The target is a DUF7768 domain-containing protein from Bacillota.

Target sequence: MKHEKLVYICSPLKGDVEKNILRAKRYCRFAYSKGFIPIAPHIIFTSFLDDDNQDERQDGMQMGLKLLLKCHEIWVFGDVVSEGMVIEIKMAKNYRIPIRRFNAFCDEVEGDILCLKTME

Starting nanobody, numbered sequentially along the chain: EVQLVESGGGLVQPGGSLTLSCAASGFIFSIADMAWYRQAPGKKRELVAGIFGGEIIIYMDSVKGRFTISRDNAKNSVYLQMNSLRAEDTAVYYCAADTGDVEDPLKLFSYWGQGTLVTVSS

Co-folded model of the target and the binder:
């Protein structure tokens, strides 16, 4: 059945934002090619929310988590995560939403160790 | 009541090792998420390492390969093995827990120990 299940695309945004948006679009295309409906709030919300406004940044995170809870799975791309991605991963764990991990080339990977990179 | 008690801090030379321990009580330890944070003087408290869901381990990038987090559910304890210590690792280290009874999705951990001081200096 094509495009019945929602998948939450969990990938970096901060840092090189333009490159991270391009990568996230590639991840969405990958999920589409696997027959899923990709949900990538971090690339949608940046088109109309101001990340420098703390209230809007928090609203964006909370709206993204609400969308995550409607997804059938969360797909985490890369082994370097942000604090926002950690929150998404914990939410998925707590609500028993299946977590799948992929590298930046969209190959599924194994392992339970992730690297947190903070933007200082 | 939830209690987290850190131990194992001290003074160590660069390149040395320390093992931090955190004894936990007052919650179901085996299902909790556990972490170590640190705070250097004048700096923000930062996540050093965490164990989430028993399957996911996260390290800050500057400690990956040098520090190892582990848990022992029989002893209700979480550990941080710190090897190849550097001066920048000097901080008060805090044990943190998410026991599943606080539902603020933007808050990673709700319970904290009082901290144990690690000083790395020659």
């Amino acid at each position: 059945m094509k495009h019945e299940k929602l998948v939450y695309i969990c990938s970096p945004l901060k840092g090189d934002v333009e490159k991270n948006i391009l990568r996230a679009k590639r991840y969405c295309r990958f999920a589409y090619s696997k027959g899923f409906i990709p949900i990538a709030p971090h690339i949608i919300f940046t088109s109309f929310l101001d990340d420098d406004n703390q209230d809007e940044r928090q609203d964006g995170m909370q709206m993204g988590l609400k969308l995550l809870l409607k997804c059938h799975e969360i797909w985490v791309f890369g082994d370097v995560v942000s604090e926002g991605m950690v929150i998404e991963i914990k939410m998925a764990k707590n609500y028993r939403i299946p977590i799948r991990r992929f590298n930046a080339f969209c190959d599924e990977v194994e392992g339970d160790i992730l690297c947190l990179k903070t933007m200082e | 009541e939830v209690q987290l008690v850190e131990s194992g801090g001290g003074l160590v030379q660069p390149g040395g090792s320390l093992t931090l321990s955190c004894a936990a009580s007052g919650f179901i330890f085996s299902i909790a998420d556990m972490a170590w944070y640190r705070q250097a003087p004048g700096k923000k408290r930062e996540l050093v390492a965490g164990i989430f869901g028993g399957e996911i381990i996260i390290y800050m990038d500057s400690v990956k390969g040098r520090f190892t987090i582990s848990r022992d559910n029989a002893k209700n304890s979480v550990y941080l093995q710190m090897n190849s210590l550097r001066a920048e690792d000097t901080a008060v280290y805090y044990c943190a827990a998410d026991t599943g009874d606080v539902e603020d999705p933007l808050k990673l951990f709700s319970y904290w120990g009082q901290g144990t001081l690690v000083t790395v200096s020659s």

All structures and binding effects here are computational predictions, untested by experiment.

## Trial 1: I58E

Problem: The binder's I58, in CDR2, rests against the target's V86, L114 and L116. What happens when it becomes glutamate?

Solution: Predicted binding is far weaker, and the nanobody cannot be placed reliably on the target. The likely reason is the cost of burying a charge among three hydrophobic side chains. The starting design stays.

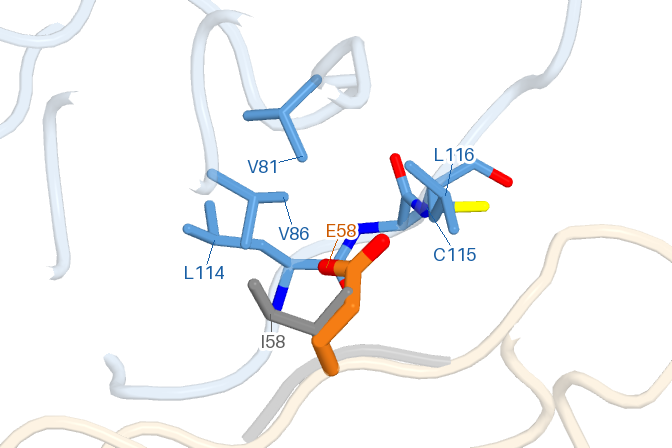
I58E laid onto the earlier design's pose, with the old side chain gray, the new one orange, and target residues including V86, L114 and L116 blue. These views use one predicted model apiece and draw its polar contacts as dashes; the text counts only contacts that most of the models share.

## Trial 2: L108Y

Problem: In the binder's CDR3, L108 nestles against target V86, I87 and K90. How does tyrosine fare there?

Solution: The variant ranks far lower, with no dependable model of the complex. A rigid ring tipped with a hydroxyl is probably too bulky for the space leucine occupies.

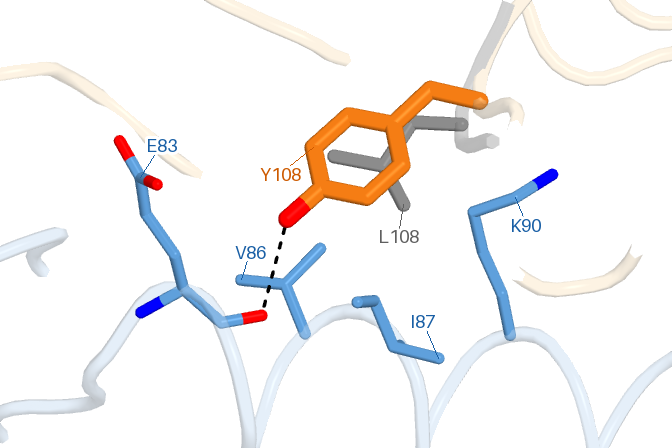
L108Y beside target E83, V86, I87 and K90.

## Trial 3: G53W

Problem: The binder's G53, in CDR2, only grazes target K93. What does a swap to tryptophan do?

Solution: It is expected to reduce affinity, and the binding arrangement becomes uncertain. There may be too little room here for the largest side chain.

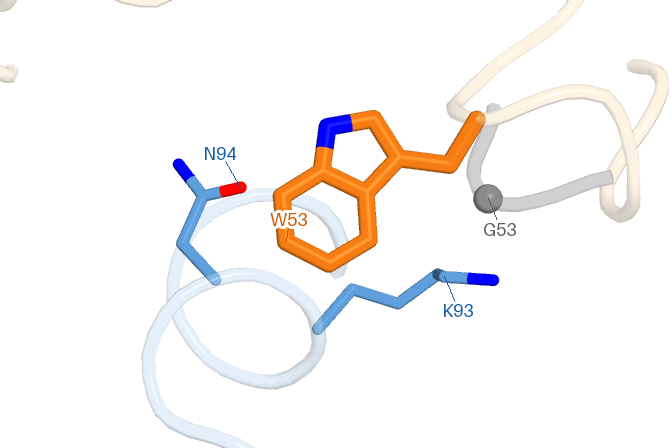
G53W near target K93 and N94.

## Trial 4: I57V

Problem: The backbone of binder I57, in CDR2, hydrogen bonds to the backbone of target D112 and L114. Does trimming it to valine matter?

Solution: Predicted binding is about the same, and I57 stays. Valine keeps those hydrogen bonds, probably because it shares isoleucine's preference for an extended backbone.

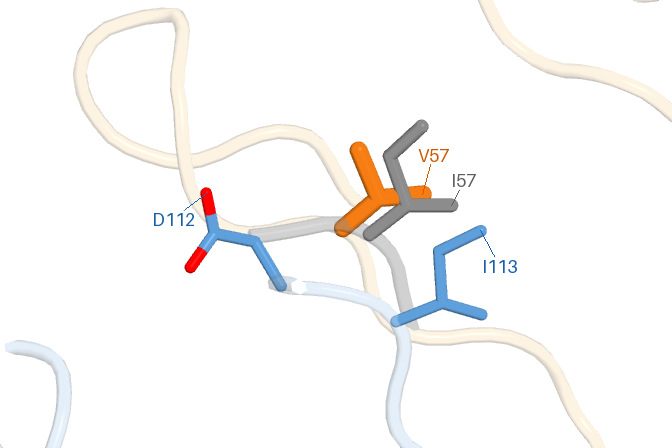
I57V alongside target D112 and I113.

## Trial 5: G53D and L108E

Problem: Binder G53 lies at the edge of target K93, while binder L108 meets target V86, I87 and K90. What if both become acidic?

Solution: The predicted effect is strongly negative, and no trustworthy pose emerges. Despite the nearby lysines, glutamate may be a poor neighbor for the target's valine and isoleucine, though the effects of the two swaps cannot be separated.

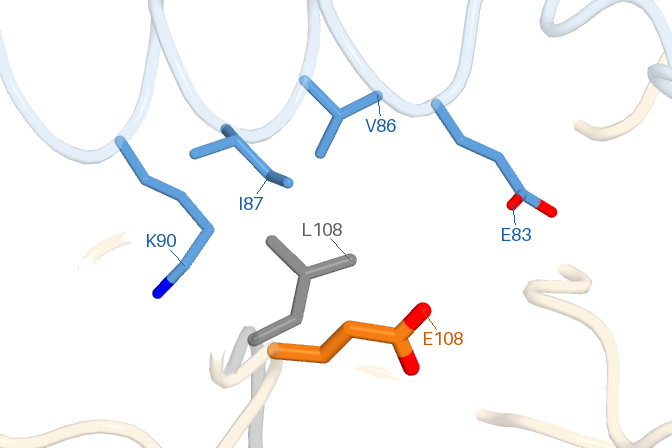
L108E with target E83, V86, I87 and K90.

## Trial 6: E55R and L108F

Problem: The binder's CDR2 residue E55 brushes target D112, and its L108 sits on target V86, I87 and K90. How do arginine at 55 and phenylalanine at 108 work together?

Solution: This variant is predicted to bind much more weakly, and its placement is unresolved. A ring at 108 may crowd the target helix, as suspected for tyrosine, but E55R could also contribute.

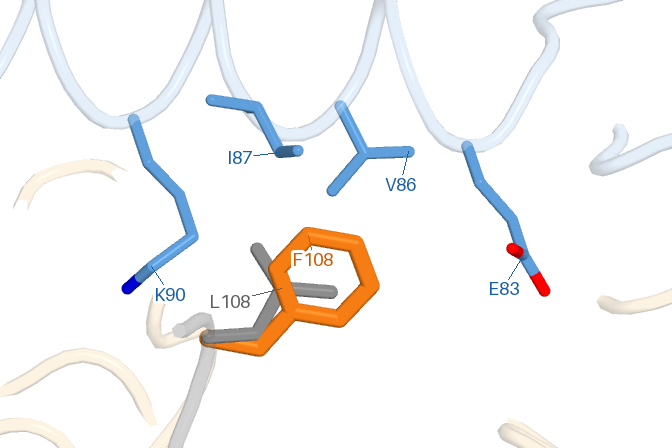
L108F next to target E83, V86, I87 and K90.

## Trial 7: F52Q and Y59L

Problem: In the binder's CDR2, F52 leans on target V86 and K90. Binder Y59 touches target I113 and pairs its backbone with target L114 and L116. What follows from trading these rings for glutamine and leucine?

Solution: The pair ranks far lower and yields no reliable pose. Losing aromatic surface against both helix and strand is a plausible cause, with each swap's share unknown.

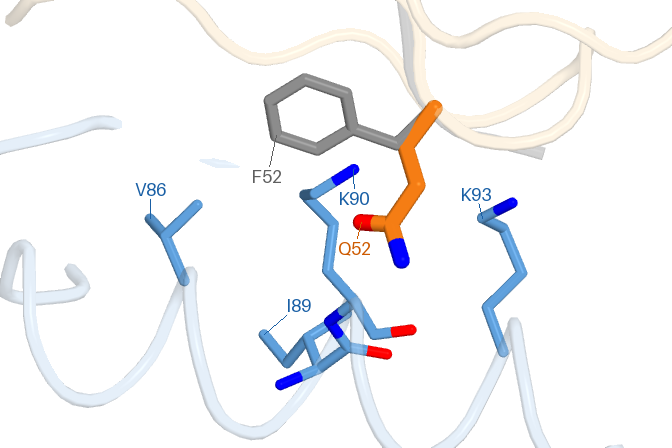
F52Q laid onto the earlier design's pose, with target V86, I89, K90 and K93.

## Trial 8: D33W

Problem: Binder D33, in CDR1, forms salt bridges with target K90 and K93. What is the effect of tryptophan here?

Solution: Predicted binding is weaker, and the modeled complex is uncertain. A bulky neutral ring cannot make those salt bridges, which suggests that the lysines favor a small acidic partner.

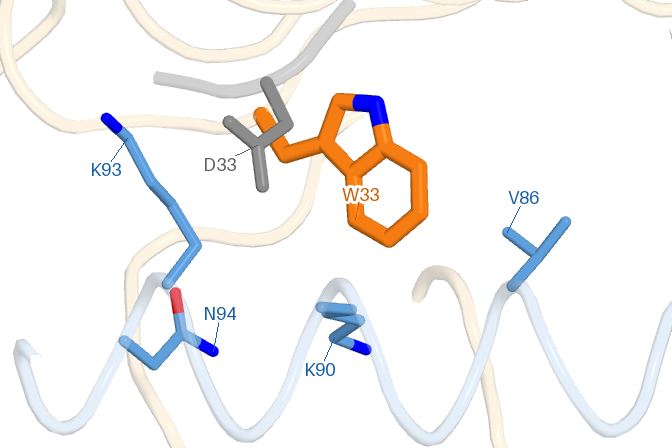
D33W near target V86, K90, K93 and N94.

## Trial 9: Y59R

Problem: Binder Y59 lies against target I113 and makes backbone hydrogen bonds with target L114 and L116. How does arginine compare?

Solution: It ranks about level, so the starting sequence remains the best design so far. The I113 contact goes, the backbone bonds persist, and binder L106 picks up target M61. The backbone pairing apparently tolerates a quite different side chain.

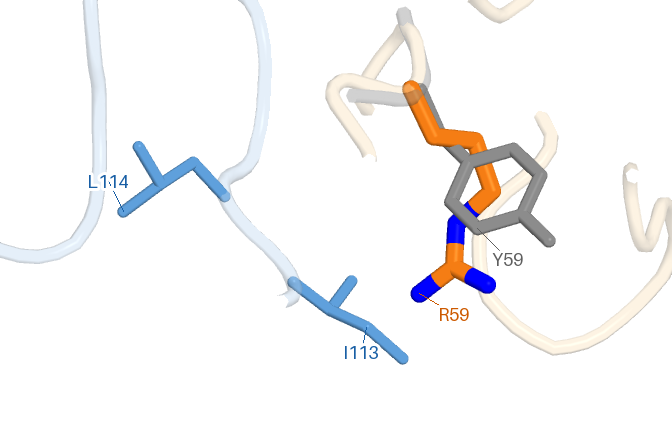
Y59R beside target I113 and L114.

## Trial 10: E55G and Y59F

Problem: Binder E55 makes only glancing contact with target D112, while binder Y59 engages target I113, L114 and L116. What happens with glycine at 55 and phenylalanine at 59?

Solution: The variant is predicted to bind more tightly, and both swaps carry forward. F59 keeps tyrosine's contacts, G55 still grazes D112, and binder L106 gains target M61. Removing an acid near D112 may ease charge repulsion, but this trial alone cannot credit either swap.

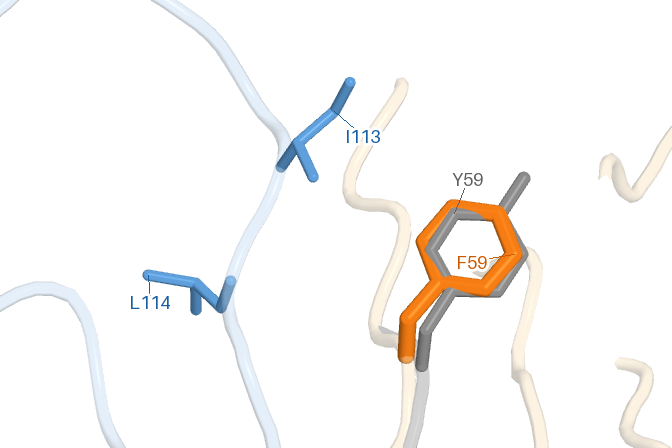
Y59F with target I113 and L114.

## Trial 11: G55K

Problem: In the best design so far, G55 hardly reaches the target's acidic D112. What does a positively charged lysine do?

Solution: The predicted effect is negative, so glycine stays. K55 rests on D112 without forming a salt bridge. Elsewhere, binder M60 gains target T118, while binder F52 loses target K93. The loop may benefit more from glycine's small size or flexibility than from an opposite charge.

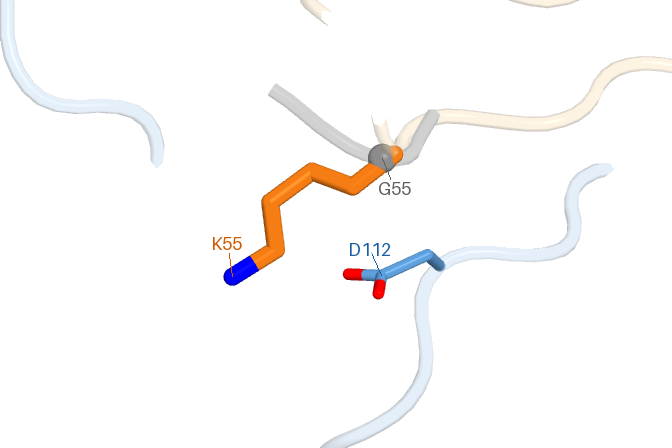
G55K near target D112.

## Trial 12: I56L

Problem: Binder I56, in CDR2, lightly touches target I89, I99, D112 and L114. Does leucine's different branching change anything?

Solution: Expected affinity is essentially unchanged, and I56 is retained. Leucine sits more closely against D112 and L114, and binder D61 gains target C115, but these added contacts bring no evident benefit.

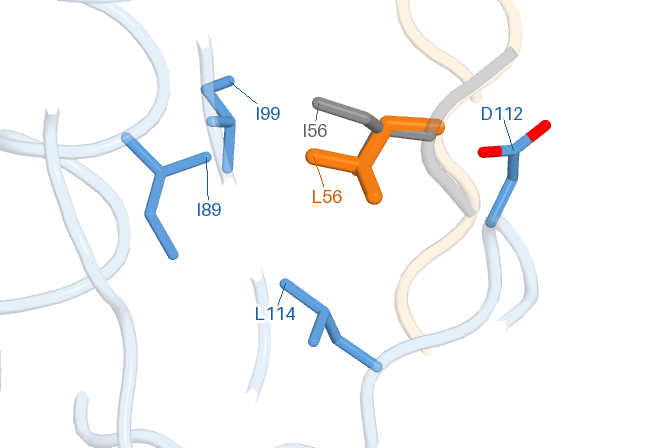
I56L among target I89, I99, D112 and L114.

## Trial 13: F59Y

Problem: Binder F59 contacts target I113 and pairs with the backbone of target L114 and L116. What does returning to tyrosine do, with G55 in place?

Solution: The swap is expected to enhance affinity and is kept. The contacts are the same, so they do not explain the gain, although the hydroxyl may suit a partly exposed site. The best design so far now differs from the start only by E55G, which points to that swap as the helpful one in trial 10.

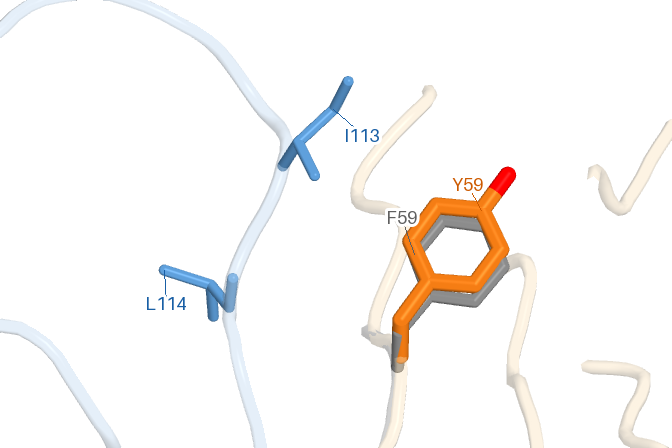
F59Y alongside target I113 and L114.

## Trial 14: I58L

Problem: In the best design so far, I58 sits against target V86 and L114. How does leucine do in its place?

Solution: The two rank about equally, and isoleucine stays. L58 keeps both contacts and also reaches target L116. Set beside I58E, this suggests that hydrophobic character matters more here than exact shape.

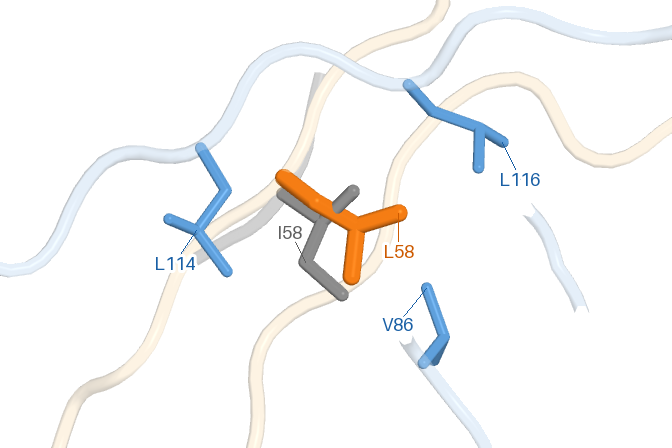
I58L with target V86, L114 and L116.

## Trial 15: Y59A

Problem: Binder Y59 again touches target I113, with backbone bonds to target L114 and L116. What if it is cut back to alanine?

Solution: The variant is predicted to bind more weakly, so tyrosine remains. The backbone bonds survive, but the I113 contact is lost. Arginine loses it too without a penalty, so the position may favor a large side chain with a polar end more than that particular contact.

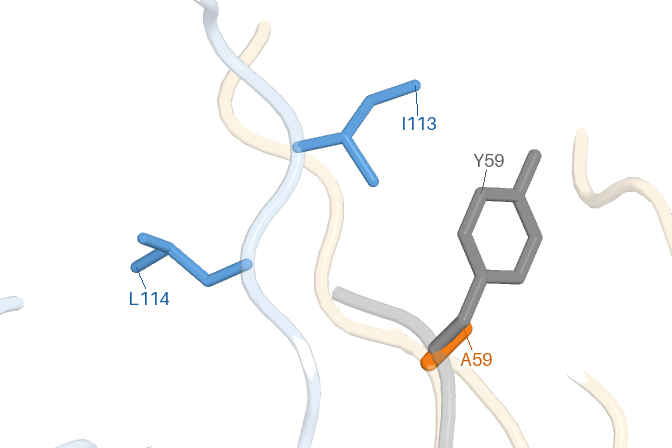
Y59A next to target I113 and L114.

## Trial 16: F52E

Problem: Binder F52 now lies across target V86, K90 and K93. How does glutamate fare among these residues?

Solution: Predicted binding is much weaker, with no convincing bound arrangement. Lysine has a long hydrocarbon stem beneath its charge. Phenylalanine probably covers those stems and V86 in a way that glutamate cannot.

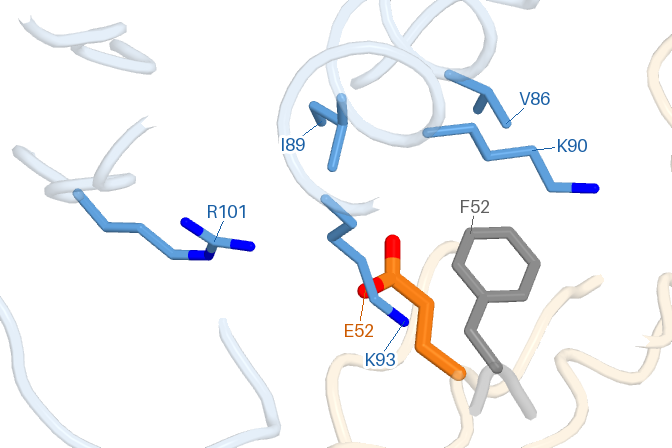
F52E near target V86, I89, K90, K93 and R101.

## Trial 17: G53S

Problem: Binder G53 is just within reach of target K93. What comes of swapping it for serine?

Solution: The variant ranks higher and becomes the best design so far. S53 forms a hydrogen bond with K93. Serine probably offers the lysine a polar partner while fitting a space too tight for tryptophan.

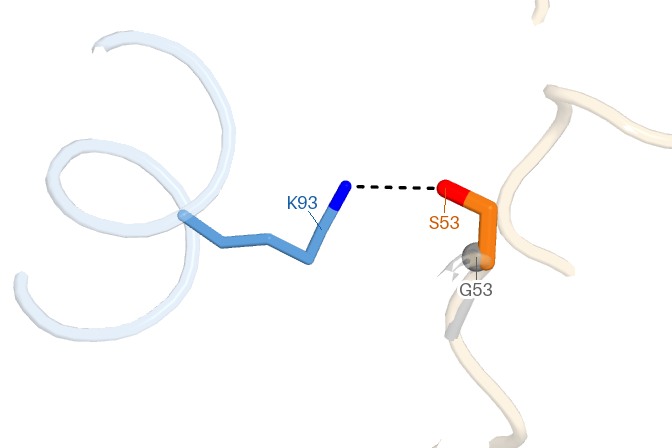
G53S beside target K93.

## Trial 18: D98Q and F109D

Problem: In the binder's CDR3, D98 sits against target K90 and forms a salt bridge with it, while F109 skims the same lysine. What happens with glutamine at 98 and aspartate at 109?

Solution: The swaps are expected to reduce affinity sharply and are dropped. The complex cannot be modeled with confidence. An acid at 109 may be unable to replace the salt bridge, and losing the ring may unsettle CDR3, but neither swap is tested alone.

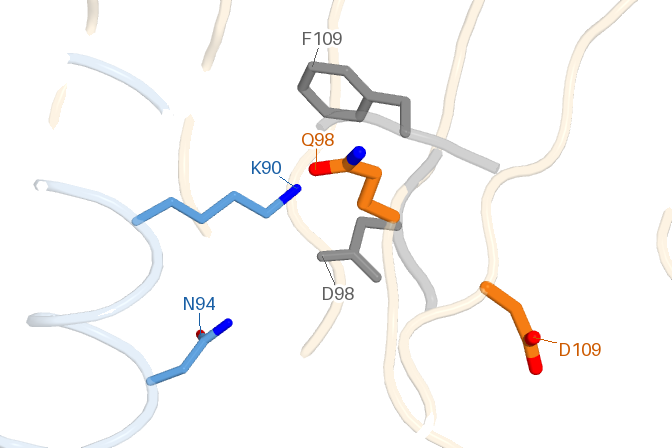
D98Q and F109D laid onto the earlier design's pose, with target K90 and N94.

## The best design overall

The design from trial 17, carrying G53S and E55G, ranks far higher than the start. Its interface is predicted with moderate confidence.

Final sequence: EVQLVESGGGLVQPGGSLTLSCAASGFIFSIADMAWYRQAPGKKRELVAGIFSGGIIIYMDSVKGRFTISRDNAKNSVYLQMNSLRAEDTAVYYCAADTGDVEDPLKLFSYWGQGTLVTVSS

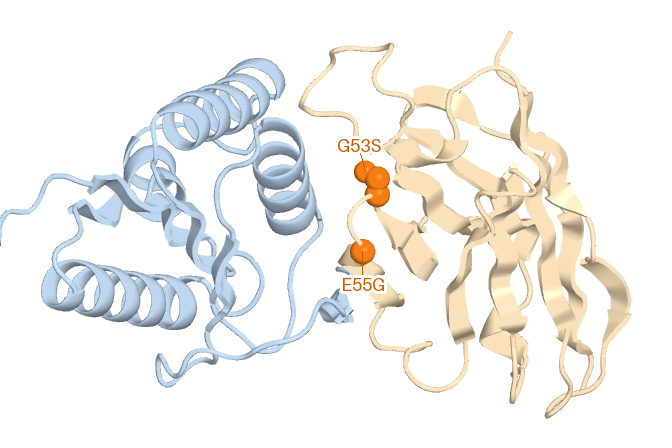
The whole final complex, with the target pale blue, the binder pale orange, and the G53S and E55G changes as orange spheres.

## What this target wants

The predictions favor a binder that pairs its backbone with the target's D112 to L116 stretch, here through I57, Y59 and D61. Binder position 58 calls for a hydrophobic side chain, isoleucine or leucine, against target V86 and L114. At binder position 59, tyrosine ranks above phenylalanine and alanine, while arginine matches it in the starting design. Conservative swaps at 56 and 57 make little difference.

Along the target helix bearing K90 and K93, the models favor both polar and nonpolar partners. The binder's D33 and D98 supply salt bridges and its small S53 adds a hydrogen bond, while its aromatic F52 and aliphatic L108 cover the nonpolar surface. At binder position 55, glycine is preferred to glutamate or lysine.

The predictions argue against glutamate at binder positions 52 or 58, tryptophan at 33 or 53, and tyrosine at 108. Phenylalanine or glutamate at 108 and the loss of D98 also look unfavorable, though that evidence comes only from paired swaps.